# Fitting an antibody to a helical, charged surface

The site on this target, a putative NTP binding protein from Legionella, poses a problem of mixed chemistry. Its helices display greasy side chains beside glutamates, lysines and an arginine, so an antibody Fv must cover nonpolar surface without burying charges that lack partners. Every structure and binding outcome here comes from computation, not experiment.

Target sequence: MMQQSLEFKLSNELTFDTVESDYKRLLKAIQDNDTKNFCLDLQHVTECDSAGLALLIEAKRLCKQYDKSLLIHGMSKDIYALAKFGGVEVMINDKQ

Starting antibody: VH: EVQLQQSGTVLARPGTSVKMSCKASGYSLDIYYMHWVKQRPGQGLEWIGSINLDDGKTNYKQKFKGKAKLTAVTSASTAYMEVNSLTNEDSAVYYCTRNRLFIDLAYWGQGTLVTVSA VL: DIQMTQTTSSLSASLGDRVTIGCRASQDIEIFLNWYQQKPDGAVRLLIYYAIFLASGVPSRFSGSGSGTHFSLTISNLEQEDIGTYFCHQNLSLQYTFGSGTKLEIK

The predicted pose of the binder on its target:
């Protein structure tokens, strides 16, 4: 049986202006999909503020709650820097 | 800013049911969860379950499946909990509480006291 | 279910003191722990989410620390309004659980 995986694309900006819409889409995708593997590709993301960082942390929590694996891919140096400043870089690294 | 107003004290007899309400006001989010929490006198907090006010989907703590029933009238921003087959163990304060975006249990109602006695 | 343990059921402190309240999870919950205050009249409010983030409107004398299985809530410069019972809560699992609470009294 083929292992399903879902590529989920967030907005080009992860900011106070976009996190509510992105969260709604993410939550629905996680709740309504029986896929065990989720991948967030961040290569297209050009801006991230503290609200965006919190959403990435929430994505990890949701996946754990629904017994899913999460891979965060393509995180920019700016996002890593923000996470390091906040002390949460381990929560959002590229590895499982 | 967000306020949760719960229905008043209930005096009930064993074997009956009680239905309590939680009305939200002042909120700004389209999608949120209403949670219910039980606290017996002098005891800690116990999570009962949640209901998504957008689509009505529920999640229950295992011990409360079949004991508690969560419903909502989304147009009235009101959630309900019915507790059936009441016993003395159901005498408690019941809180409703909701998320703020993805921050769980961020806003709390004042509690509804339920007393079950013969 | 993930069990949350608060071994100290009550404590007394003086105004201006620094108090630390502990909470332990039965398994690794990373940072997915919240702290709540219940006032003597029963009112409950969120203090800390994701172990360390201060909730909106909560005084900065409250702080949280820890990850994995051991967590702490610290109240610096204790004030009269801090009387109440403090609960930890894990929300990593959909089967949410609370600690048994730590009652704080002021001498």
């Amino acid at each position: 049986m083929m292992q399903q995986s879902l590529e989920f694309k967030l907005s080009n900006e992860l900011t106070f202006d976009t996190v509510e819409s992105d969260y709604k889409r993410l939550l629905k995708a996680i709740q309504d999909n029986d896929t065990k593997n989720f991948c967030l590709d961040l290569q297209h993301v050009t801006e991230c503020d503290s609200a965006g960082l919190a959403l990435l942390i929430e994505a990890k929590r949701l996946c754990k709650q629904y017994d899913k694996s999460l891979l965060i891919h393509g995180m920019s140096k700016d996002i890593y820097a923000l996470a390091k400043f906040g002390g949460v870089e381990v929560m959002i690294n590229d590895k499982q | 800013e967000v306020q949760l107003q719960q229905s008043g004290t209930v005096l009930a007899r064993p074997g009956t049911s009680v239905k309590m309400s939680c009305k939200a006001s002042g909120y700004s989010l389209d999608i949120y969860y209403m949670h219910w929490v039980k606290q017996r006198p002098g005891q800690g907090l116990e999570w009962i379950g949640s209901i998504n006010l957008d689509d009505g989907k529920t999640n229950y703590k295992q011990k409360f499946k079949g004991k508690a029933k969560l419903t909502a009238v989304t147009s009235a921003s009101t959630a309900y909990m019915e507790v059936n087959s009441l016993t003395n163990e159901d005498s408690a304060v019941y809180y409703c509480t909701r998320n703020r975006l993805f921050i769980d249990l961020a806003y709390w109602g004042q509690g509804t006291l339920v007393t079950v006695s013969a | 279910d993930i069990q949350m343990t608060q071994t100290t059921s009550s404590l007394s402190a003086s105004l201006g003191d620094r108090v630390t309240i502990g909470c332990r999870a039965s398994q690794d919950i990373e940072i997915f722990l919240n702290w709540y205050q219940q006032k003597p009249d029963g009112a409950v409010r969120l203090l800390i989410y994701y172990a360390i983030f201060l909730a909106s409107g909560v005084p900065s004398r409250f702080s949280g620390s820890g990850s994995g299985t051991h967590f702490s809530l610290t109240i610096s410069n204790l004030e009269q309004e801090d009387i109440g019972t403090y609960f930890c809560h894990q929300n990593l699992s959909l089967q949410y659980t609370f600690g048994s609470g730590t009652k704080l009294e002021i001498k």

Residues are numbered sequentially along each chain, not by an antibody convention. Each step is compared with the parent sequence, meaning the best design so far.

## Step 1

Heavy-chain Phe102 rests against target Tyr23, Ala54, Leu55 and Glu58. Light-chain Glu30 pairs with target Lys64, which light-chain Leu92 also touches. Is heavy-chain Phe102Arg + light-chain Glu30Gln + Leu92Ser likely to make the binder stickier?

No, it is predicted to be less sticky. The pose shifts, and the arginine pairs with target Glu58 but sits near the positive Arg61. Both light-chain positions let go of target Lys64. Lost packing and charge repulsion may outweigh the new salt bridge.

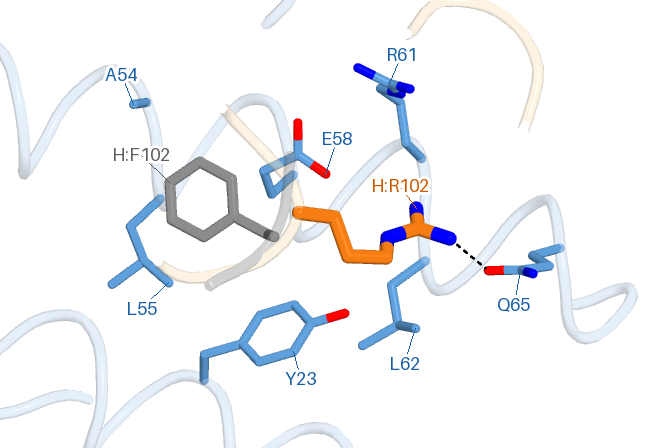
Heavy-chain Phe102Arg, with the old side chain gray, the new one orange, and target residues including Tyr23, Glu58 and Arg61 blue. Here and below, any dashes link polar atoms that lie close in one sampled model; some don't hold up in repeat predictions, and the text doesn't count them.

## Step 2

Say we engineer in heavy-chain Phe102Tyr + light-chain Phe32Asn. The first ring lies against target Ala54 and Leu55, the second against target Ile57, Arg61 and Met91. Gain, loss, or no real change?

A large predicted loss. No reliable binding pose emerges, so new contacts are unknown. Making two nonpolar contacts more polar at once is a plausible cause.

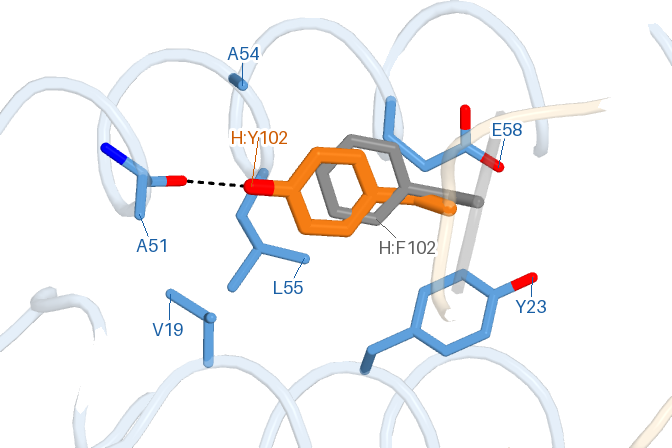
Heavy-chain Phe102Tyr beside target Tyr23, Ala54 and Leu55.

## Step 3

Light-chain Phe32 and Tyr50 both touch target Ile57, and the tyrosine hydrogen-bonds to target Glu58. Can you tell whether light-chain Phe32Met + Tyr50Ile improves or worsens binding?

It greatly worsens predicted binding, and the antibody cannot be placed with confidence. This patch may need at least one of the flat rings.

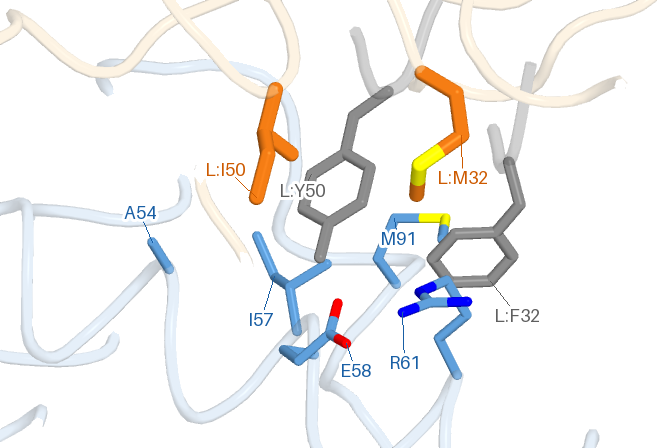
Light-chain Phe32Met + Tyr50Ile near target Ile57, Glu58 and Arg61.

## Step 4

Heavy-chain Leu29 grazes target Glu20, while light-chain Phe32 covers target Ile57, Arg61 and Met91. How would you characterise the effect of heavy-chain Leu29Phe + light-chain Phe32Tyr?

Favourable: modelled binding improves, and both swaps enter the parent sequence. The tyrosine keeps the packing and adds hydrogen bonds to the target backbone at Ile57 and Arg61. Heavy-chain Phe29 makes no lasting contact but could shape its loop, so neither swap earns sole credit.

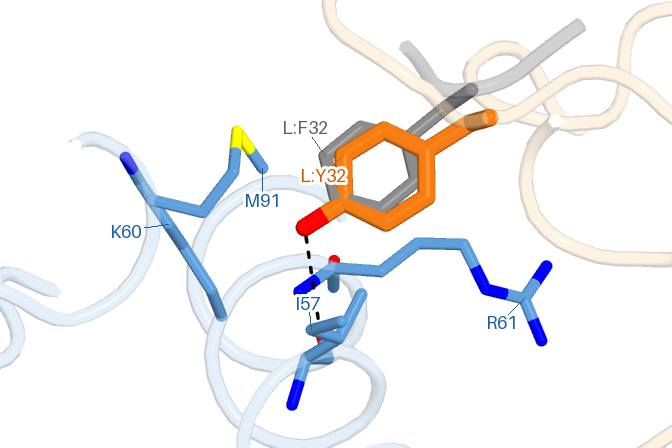
Light-chain Phe32Tyr with target Ile57, Arg61 and Met91.

## Step 5

Heavy-chain Leu101 touches target Val19, Glu20 and Tyr23, and light-chain Tyr32 bonds to the target backbone. Is heavy-chain Leu101Tyr + light-chain Tyr32Phe likely to tighten binding?

No, binding is expected to weaken. Both new rings keep the packing partners, but the hydrogen bonds from light-chain position 32 disappear, as does one between light-chain Leu92 and target Gln65. The bulkier heavy-chain residue may disturb the fit, though its effect is not isolated.

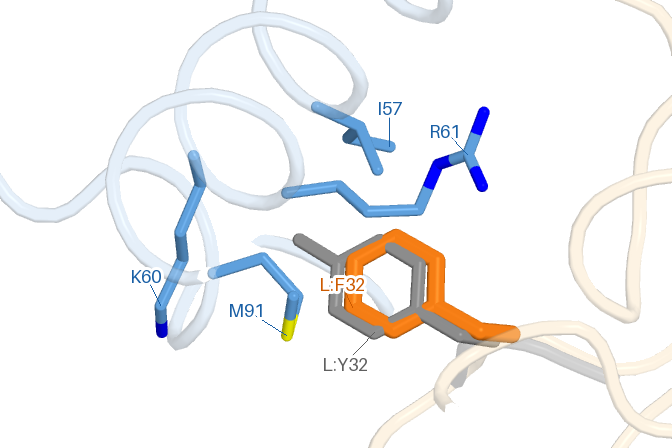
Light-chain Tyr32Phe with target Ile57, Arg61 and Met91.

## Step 6

Suppose we introduce heavy-chain Ile31Val + Asp55Ser + light-chain Tyr32Phe. The isoleucine touches target Lys24, the aspartate has no stable partner, and the tyrosine bonds to the target backbone. Gain, loss, or no real change?

No real change is predicted, and the parent sequence stays. Neither new heavy-chain residue holds a contact, while the phenylalanine packs without hydrogen bonds. This suggests that the ring matters more than its hydroxyl.

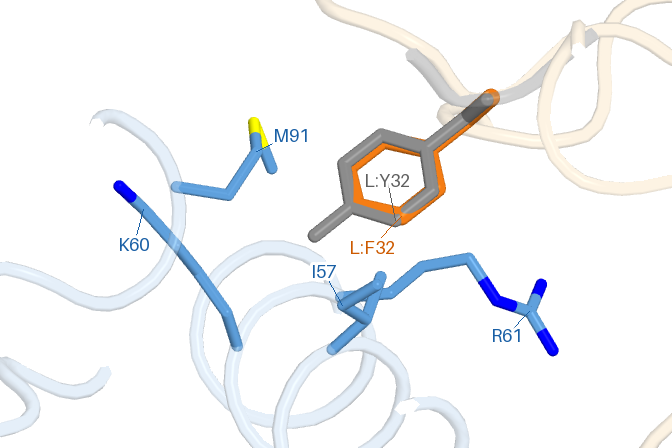
Light-chain Tyr32Phe beside target Ile57, Lys60 and Arg61.

## Step 7

Heavy-chain Leu105 makes no steady contact, whereas light-chain Glu30 lies along target Lys64 and Met91. Does heavy-chain Leu105Pro + light-chain Glu30Asp improve or worsen binding?

It worsens computed binding. The aspartate preserves the salt bridge to target Lys64, but heavy-chain Asp104 loses its own to target Arg61, and heavy-chain Leu101 loses packing. Proline restricts the backbone and may distort the CDR-H3 loop that carries both.

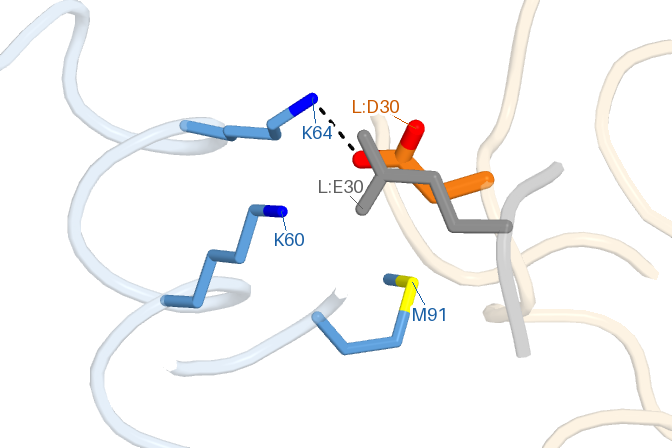
Light-chain Glu30Asp with target Lys60, Lys64 and Met91.

## Step 8

Heavy-chain Lys57 has no regular target partner, and light-chain Asn91 forms a backbone hydrogen bond with target Arg61. What is the effect of heavy-chain Lys57Val + light-chain Asn91Tyr?

Strongly unfavourable: predicted binding suffers badly. With no dependable pose, there are no contacts to explain the loss or assign it to either swap.

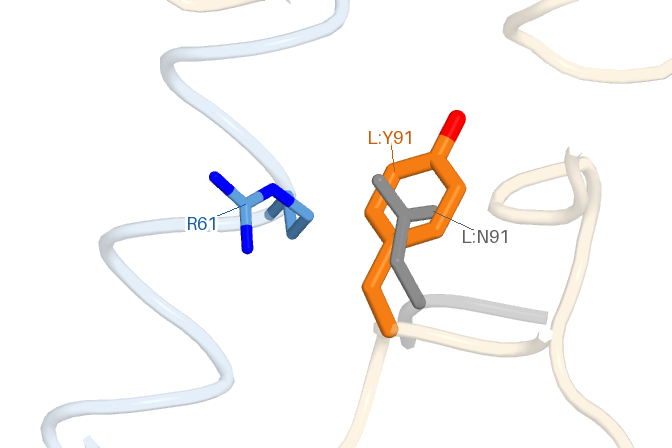
Light-chain Asn91Tyr beside target Arg61.

## Step 9

Heavy-chain Phe102 sits against target Tyr23, Ala54, Leu55 and Glu58, and light-chain Phe53 against target Ser50, Leu53, Ala54 and Ile57. Is heavy-chain Phe102Tyr + light-chain Phe53Tyr likely to make the binder stickier?

No, it is predicted to be far less sticky. Heavy-chain Tyr102 bonds to the backbone of target Ala51 but leaves target Leu55, and light-chain Tyr53 loses steady contact. These largely nonpolar patches may accommodate hydroxyls poorly.

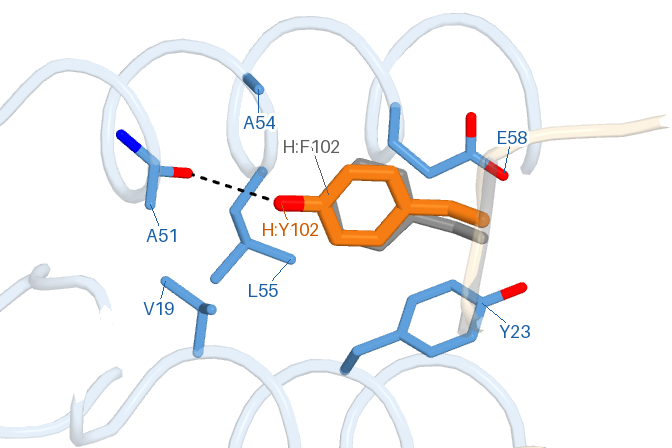
Heavy-chain Phe102Tyr among target Tyr23, Ala51, Ala54 and Leu55.

## Step 10

Say we build in light-chain Glu30Asp + Asn91Tyr + Tyr96Glu. The glutamate pairs with target Lys64, the asparagine has a backbone hydrogen bond with target Arg61, and the tyrosine only brushes that arginine. Gain, loss, or no real change?

A predicted gain, and all three swaps join the parent sequence. In a shifted pose, light-chain Asp30 pairs with both target Lys60 and Lys64. Light-chain Tyr91 keeps the backbone bond and adds packing against target Arg61, which light-chain Glu96 just grazes. Heavy-chain Ile31 takes over target Glu20 and Tyr23 from heavy-chain Leu101. The swaps together probably suit the target's basic patch better.

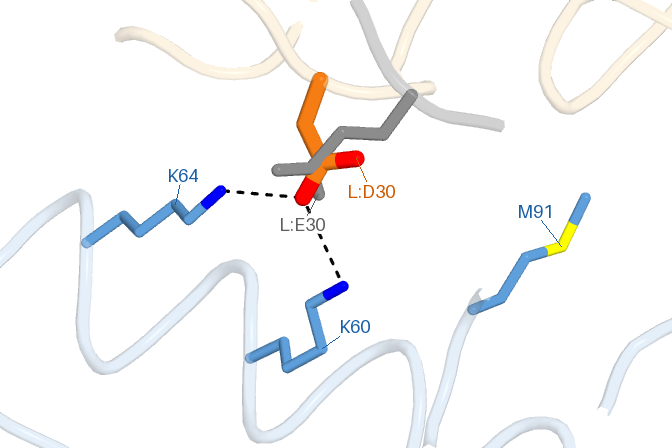
Light-chain Glu30Asp near target Lys60, Lys64 and Met91.

## Step 11

Heavy-chain Ser28 has no steady contact, heavy-chain Ile31 touches target Glu20 and Tyr23, and light-chain Tyr32 bonds to the target backbone. Can you tell whether heavy-chain Ser28Thr + Ile31Val + light-chain Tyr32Phe improves or worsens binding?

Neither; the prediction looks neutral, so the parent sequence stands. The threonine and valine hold no contact, while the phenylalanine still covers target Ile57 and Arg61. The lost interactions appear dispensable.

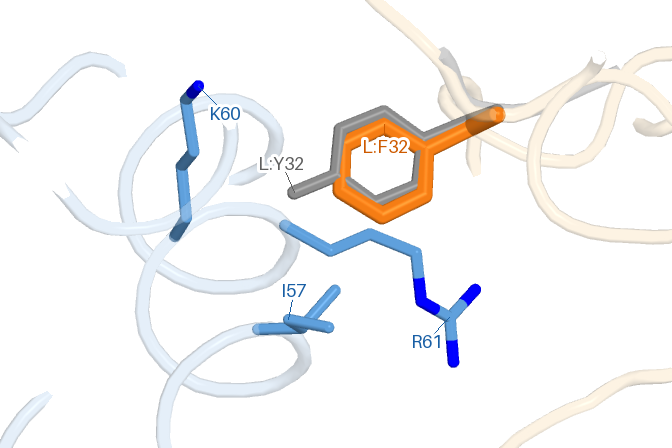
Light-chain Tyr32Phe with target Ile57, Lys60 and Arg61.

## Step 12

Heavy-chain Lys57 skims target Gln31, light-chain Phe53 covers target Val88 and Met91, and light-chain Leu92 lies against target Arg61 and Lys64. How would you characterise heavy-chain Lys57Val + light-chain Phe53Asn + Leu92Trp?

Very unfavourable: modelled binding drops sharply. The tryptophan keeps leucine's contacts, but the asparagine scarcely reaches the target, and light-chain Asp30 loses its salt bridge to target Lys64. Lost nonpolar cover may contribute. So may heavy-chain Lys57Val, shared with step 8.

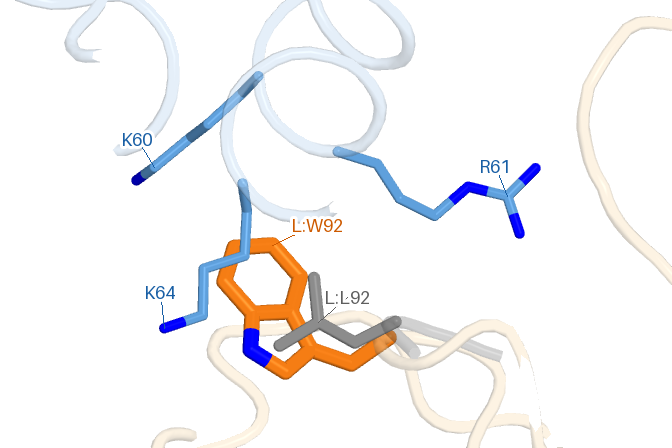
Light-chain Leu92Trp with target Lys60, Arg61 and Lys64.

## Step 13

Heavy-chain Asp54 pairs with target Lys24 but lies near the negative target Glu20. Heavy-chain Phe102 touches target Ala54 and Leu55, and light-chain Phe53 touches target Val88 and Met91. Is heavy-chain Asp54Arg + Phe102Leu + light-chain Phe53Gly likely to strengthen binding?

No, far weaker binding is predicted, with no trustworthy pose. Reversing a paired charge while removing two rings probably strips away too much support.

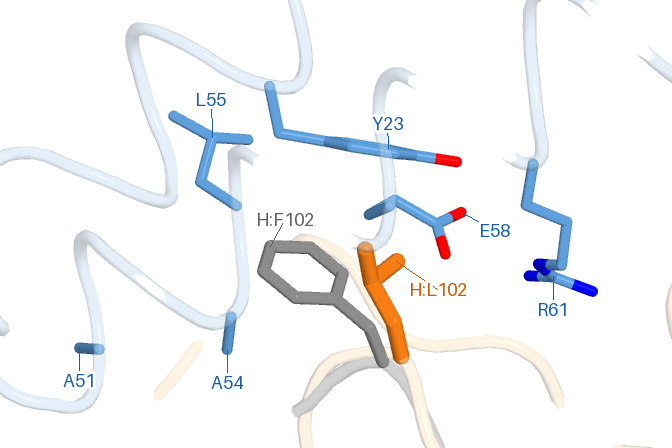
Heavy-chain Phe102Leu, with the variant laid onto the earlier design's pose, near target Tyr23, Ala54 and Leu55.

## Step 14

Suppose we make heavy-chain Ile31Val + Asn99Gln. The isoleucine touches target Glu20 and Tyr23, while the asparagine has no stable target contact. Gain, loss, or no real change?

A large computed loss. The valine meets target Tyr23 and Lys24, and heavy-chain Tyr33 loses its hydrogen bond to target Tyr23. Since the valine is tolerated in step 11, suspicion falls on the glutamine, whose extra length may reshape CDR-H3.

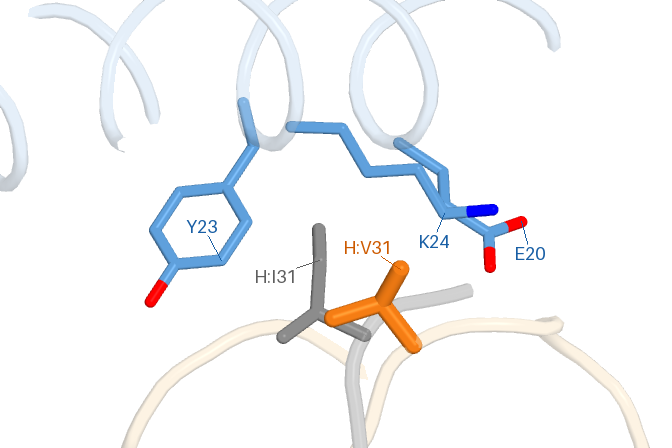
Heavy-chain Ile31Val, with the old binder laid onto the new pose, near target Glu20, Tyr23 and Lys24.

## Step 15

Heavy-chain Asp54 pairs with target Lys24, heavy-chain Phe102 rests by target Tyr23 and Leu55, and light-chain Tyr32 bonds to target Ile57 and Arg61. Does heavy-chain Asp54Ser + Phe102Leu + light-chain Tyr32Trp improve or worsen binding?

It worsens predicted binding greatly. The serine loses the salt bridge, the leucine keeps the ring's neighbours, and the tryptophan spreads onto target Lys60 and Lys64 without the backbone bonds. The missing charge pair or a poorer fit of either nonpolar replacement could be responsible.

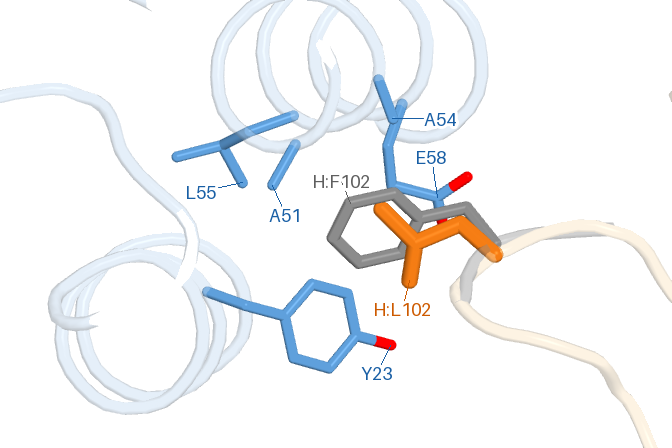
Heavy-chain Phe102Leu among target Tyr23, Ala54, Leu55 and Glu58.

## Step 16

Heavy-chain Ile31 contacts target Glu20 and Tyr23, and light-chain Tyr32 contacts target Ile57 and Arg61. What is the effect of heavy-chain Ile31Val + light-chain Tyr32Phe?

Neutral: expected binding is about the same, and the parent sequence is kept. Both residues retain their packing, and losing the hydroxyl's bonds again seems to cost little.

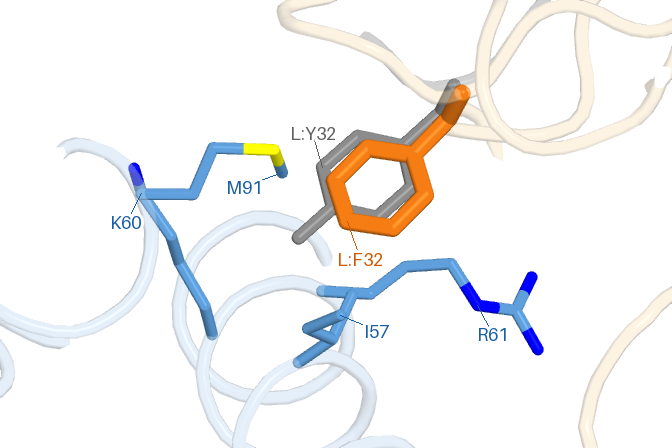
Light-chain Tyr32Phe near target Ile57, Arg61 and Met91.

## Step 17

Heavy-chain Asn99 has no steady target partner. Light-chain Leu92 touches target Arg61 and Lys64 and has a backbone hydrogen bond with target Gln65. Is heavy-chain Asn99Gln + light-chain Leu92Trp likely to make the binder stickier?

No, it is predicted to be much less sticky. The tryptophan keeps only target Lys64. Heavy-chain Tyr33, Asp54 and Asp104 lose their polar links to target Tyr23, Lys24 and Arg61, respectively. The echo of step 14 suggests an indirect effect of the glutamine, though tryptophan's bulk may contribute.

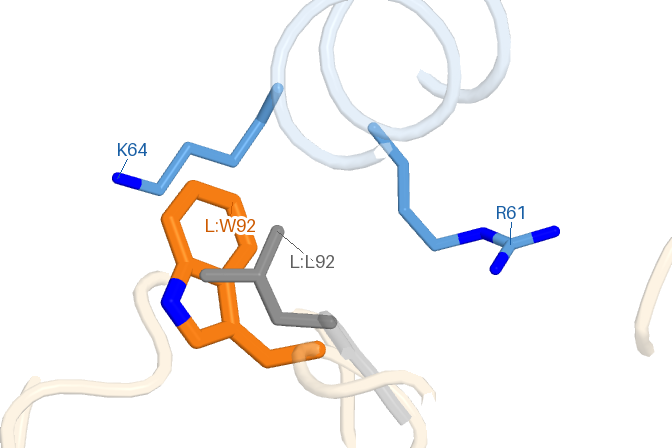
Light-chain Leu92Trp beside target Arg61 and Lys64.

## The resulting design

The best design comes from step 10 and carries heavy-chain Leu29Phe + light-chain Glu30Asp + Phe32Tyr + Asn91Tyr + Tyr96Glu. Its predicted binding is far better than that of the starting antibody, with moderate confidence in the modelled interface.

Final sequence: VH: EVQLQQSGTVLARPGTSVKMSCKASGYSFDIYYMHWVKQRPGQGLEWIGSINLDDGKTNYKQKFKGKAKLTAVTSASTAYMEVNSLTNEDSAVYYCTRNRLFIDLAYWGQGTLVTVSA VL: DIQMTQTTSSLSASLGDRVTIGCRASQDIDIYLNWYQQKPDGAVRLLIYYAIFLASGVPSRFSGSGSGTHFSLTISNLEQEDIGTYFCHQYLSLQETFGSGTKLEIK

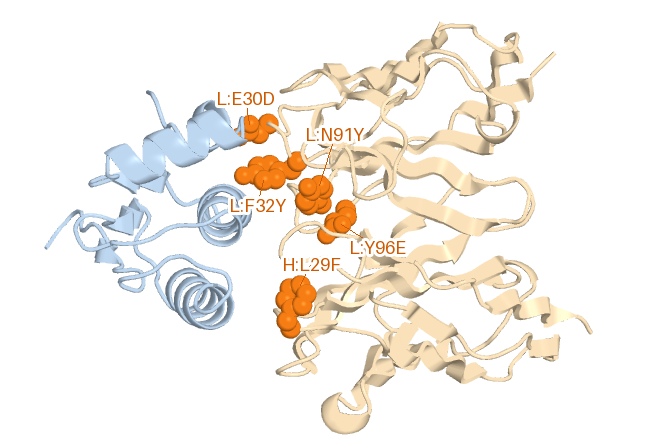
The whole final complex, with the target pale blue, the binder pale orange, and side chains that differ from the start as orange spheres.

## What this target wants

The predictions favour aromatic rings over the nonpolar surface: heavy-chain Phe102 against target Tyr23, Ala54 and Leu55, light-chain Phe53 against target Val88 and Met91, and light-chain Tyr50 and Tyr32 around target Ile57. Phenylalanine appears about as good at light-chain position 32, as does valine at heavy-chain position 31.

They also favour acids facing the target's positive charges: light-chain Asp30 for target Lys60 and Lys64, heavy-chain Asp104 for target Arg61, and heavy-chain Asp54 for target Lys24. Light-chain Tyr91 and Leu92 add packing around target Arg61.

The predictions argue against replacing heavy-chain Phe102 or light-chain Phe53, even with tyrosine, removing the acid at heavy-chain position 54, or putting tryptophan at light-chain position 92. Heavy-chain Lys57Val, Asn99Gln and Leu105Pro also appear only in poorer designs, so little target contact does not make a position safe to change. Because every swap comes with others, these preferences remain inferences, and context matters: light-chain Glu30Asp and Asn91Tyr each occur in a losing combination as well as in the best design.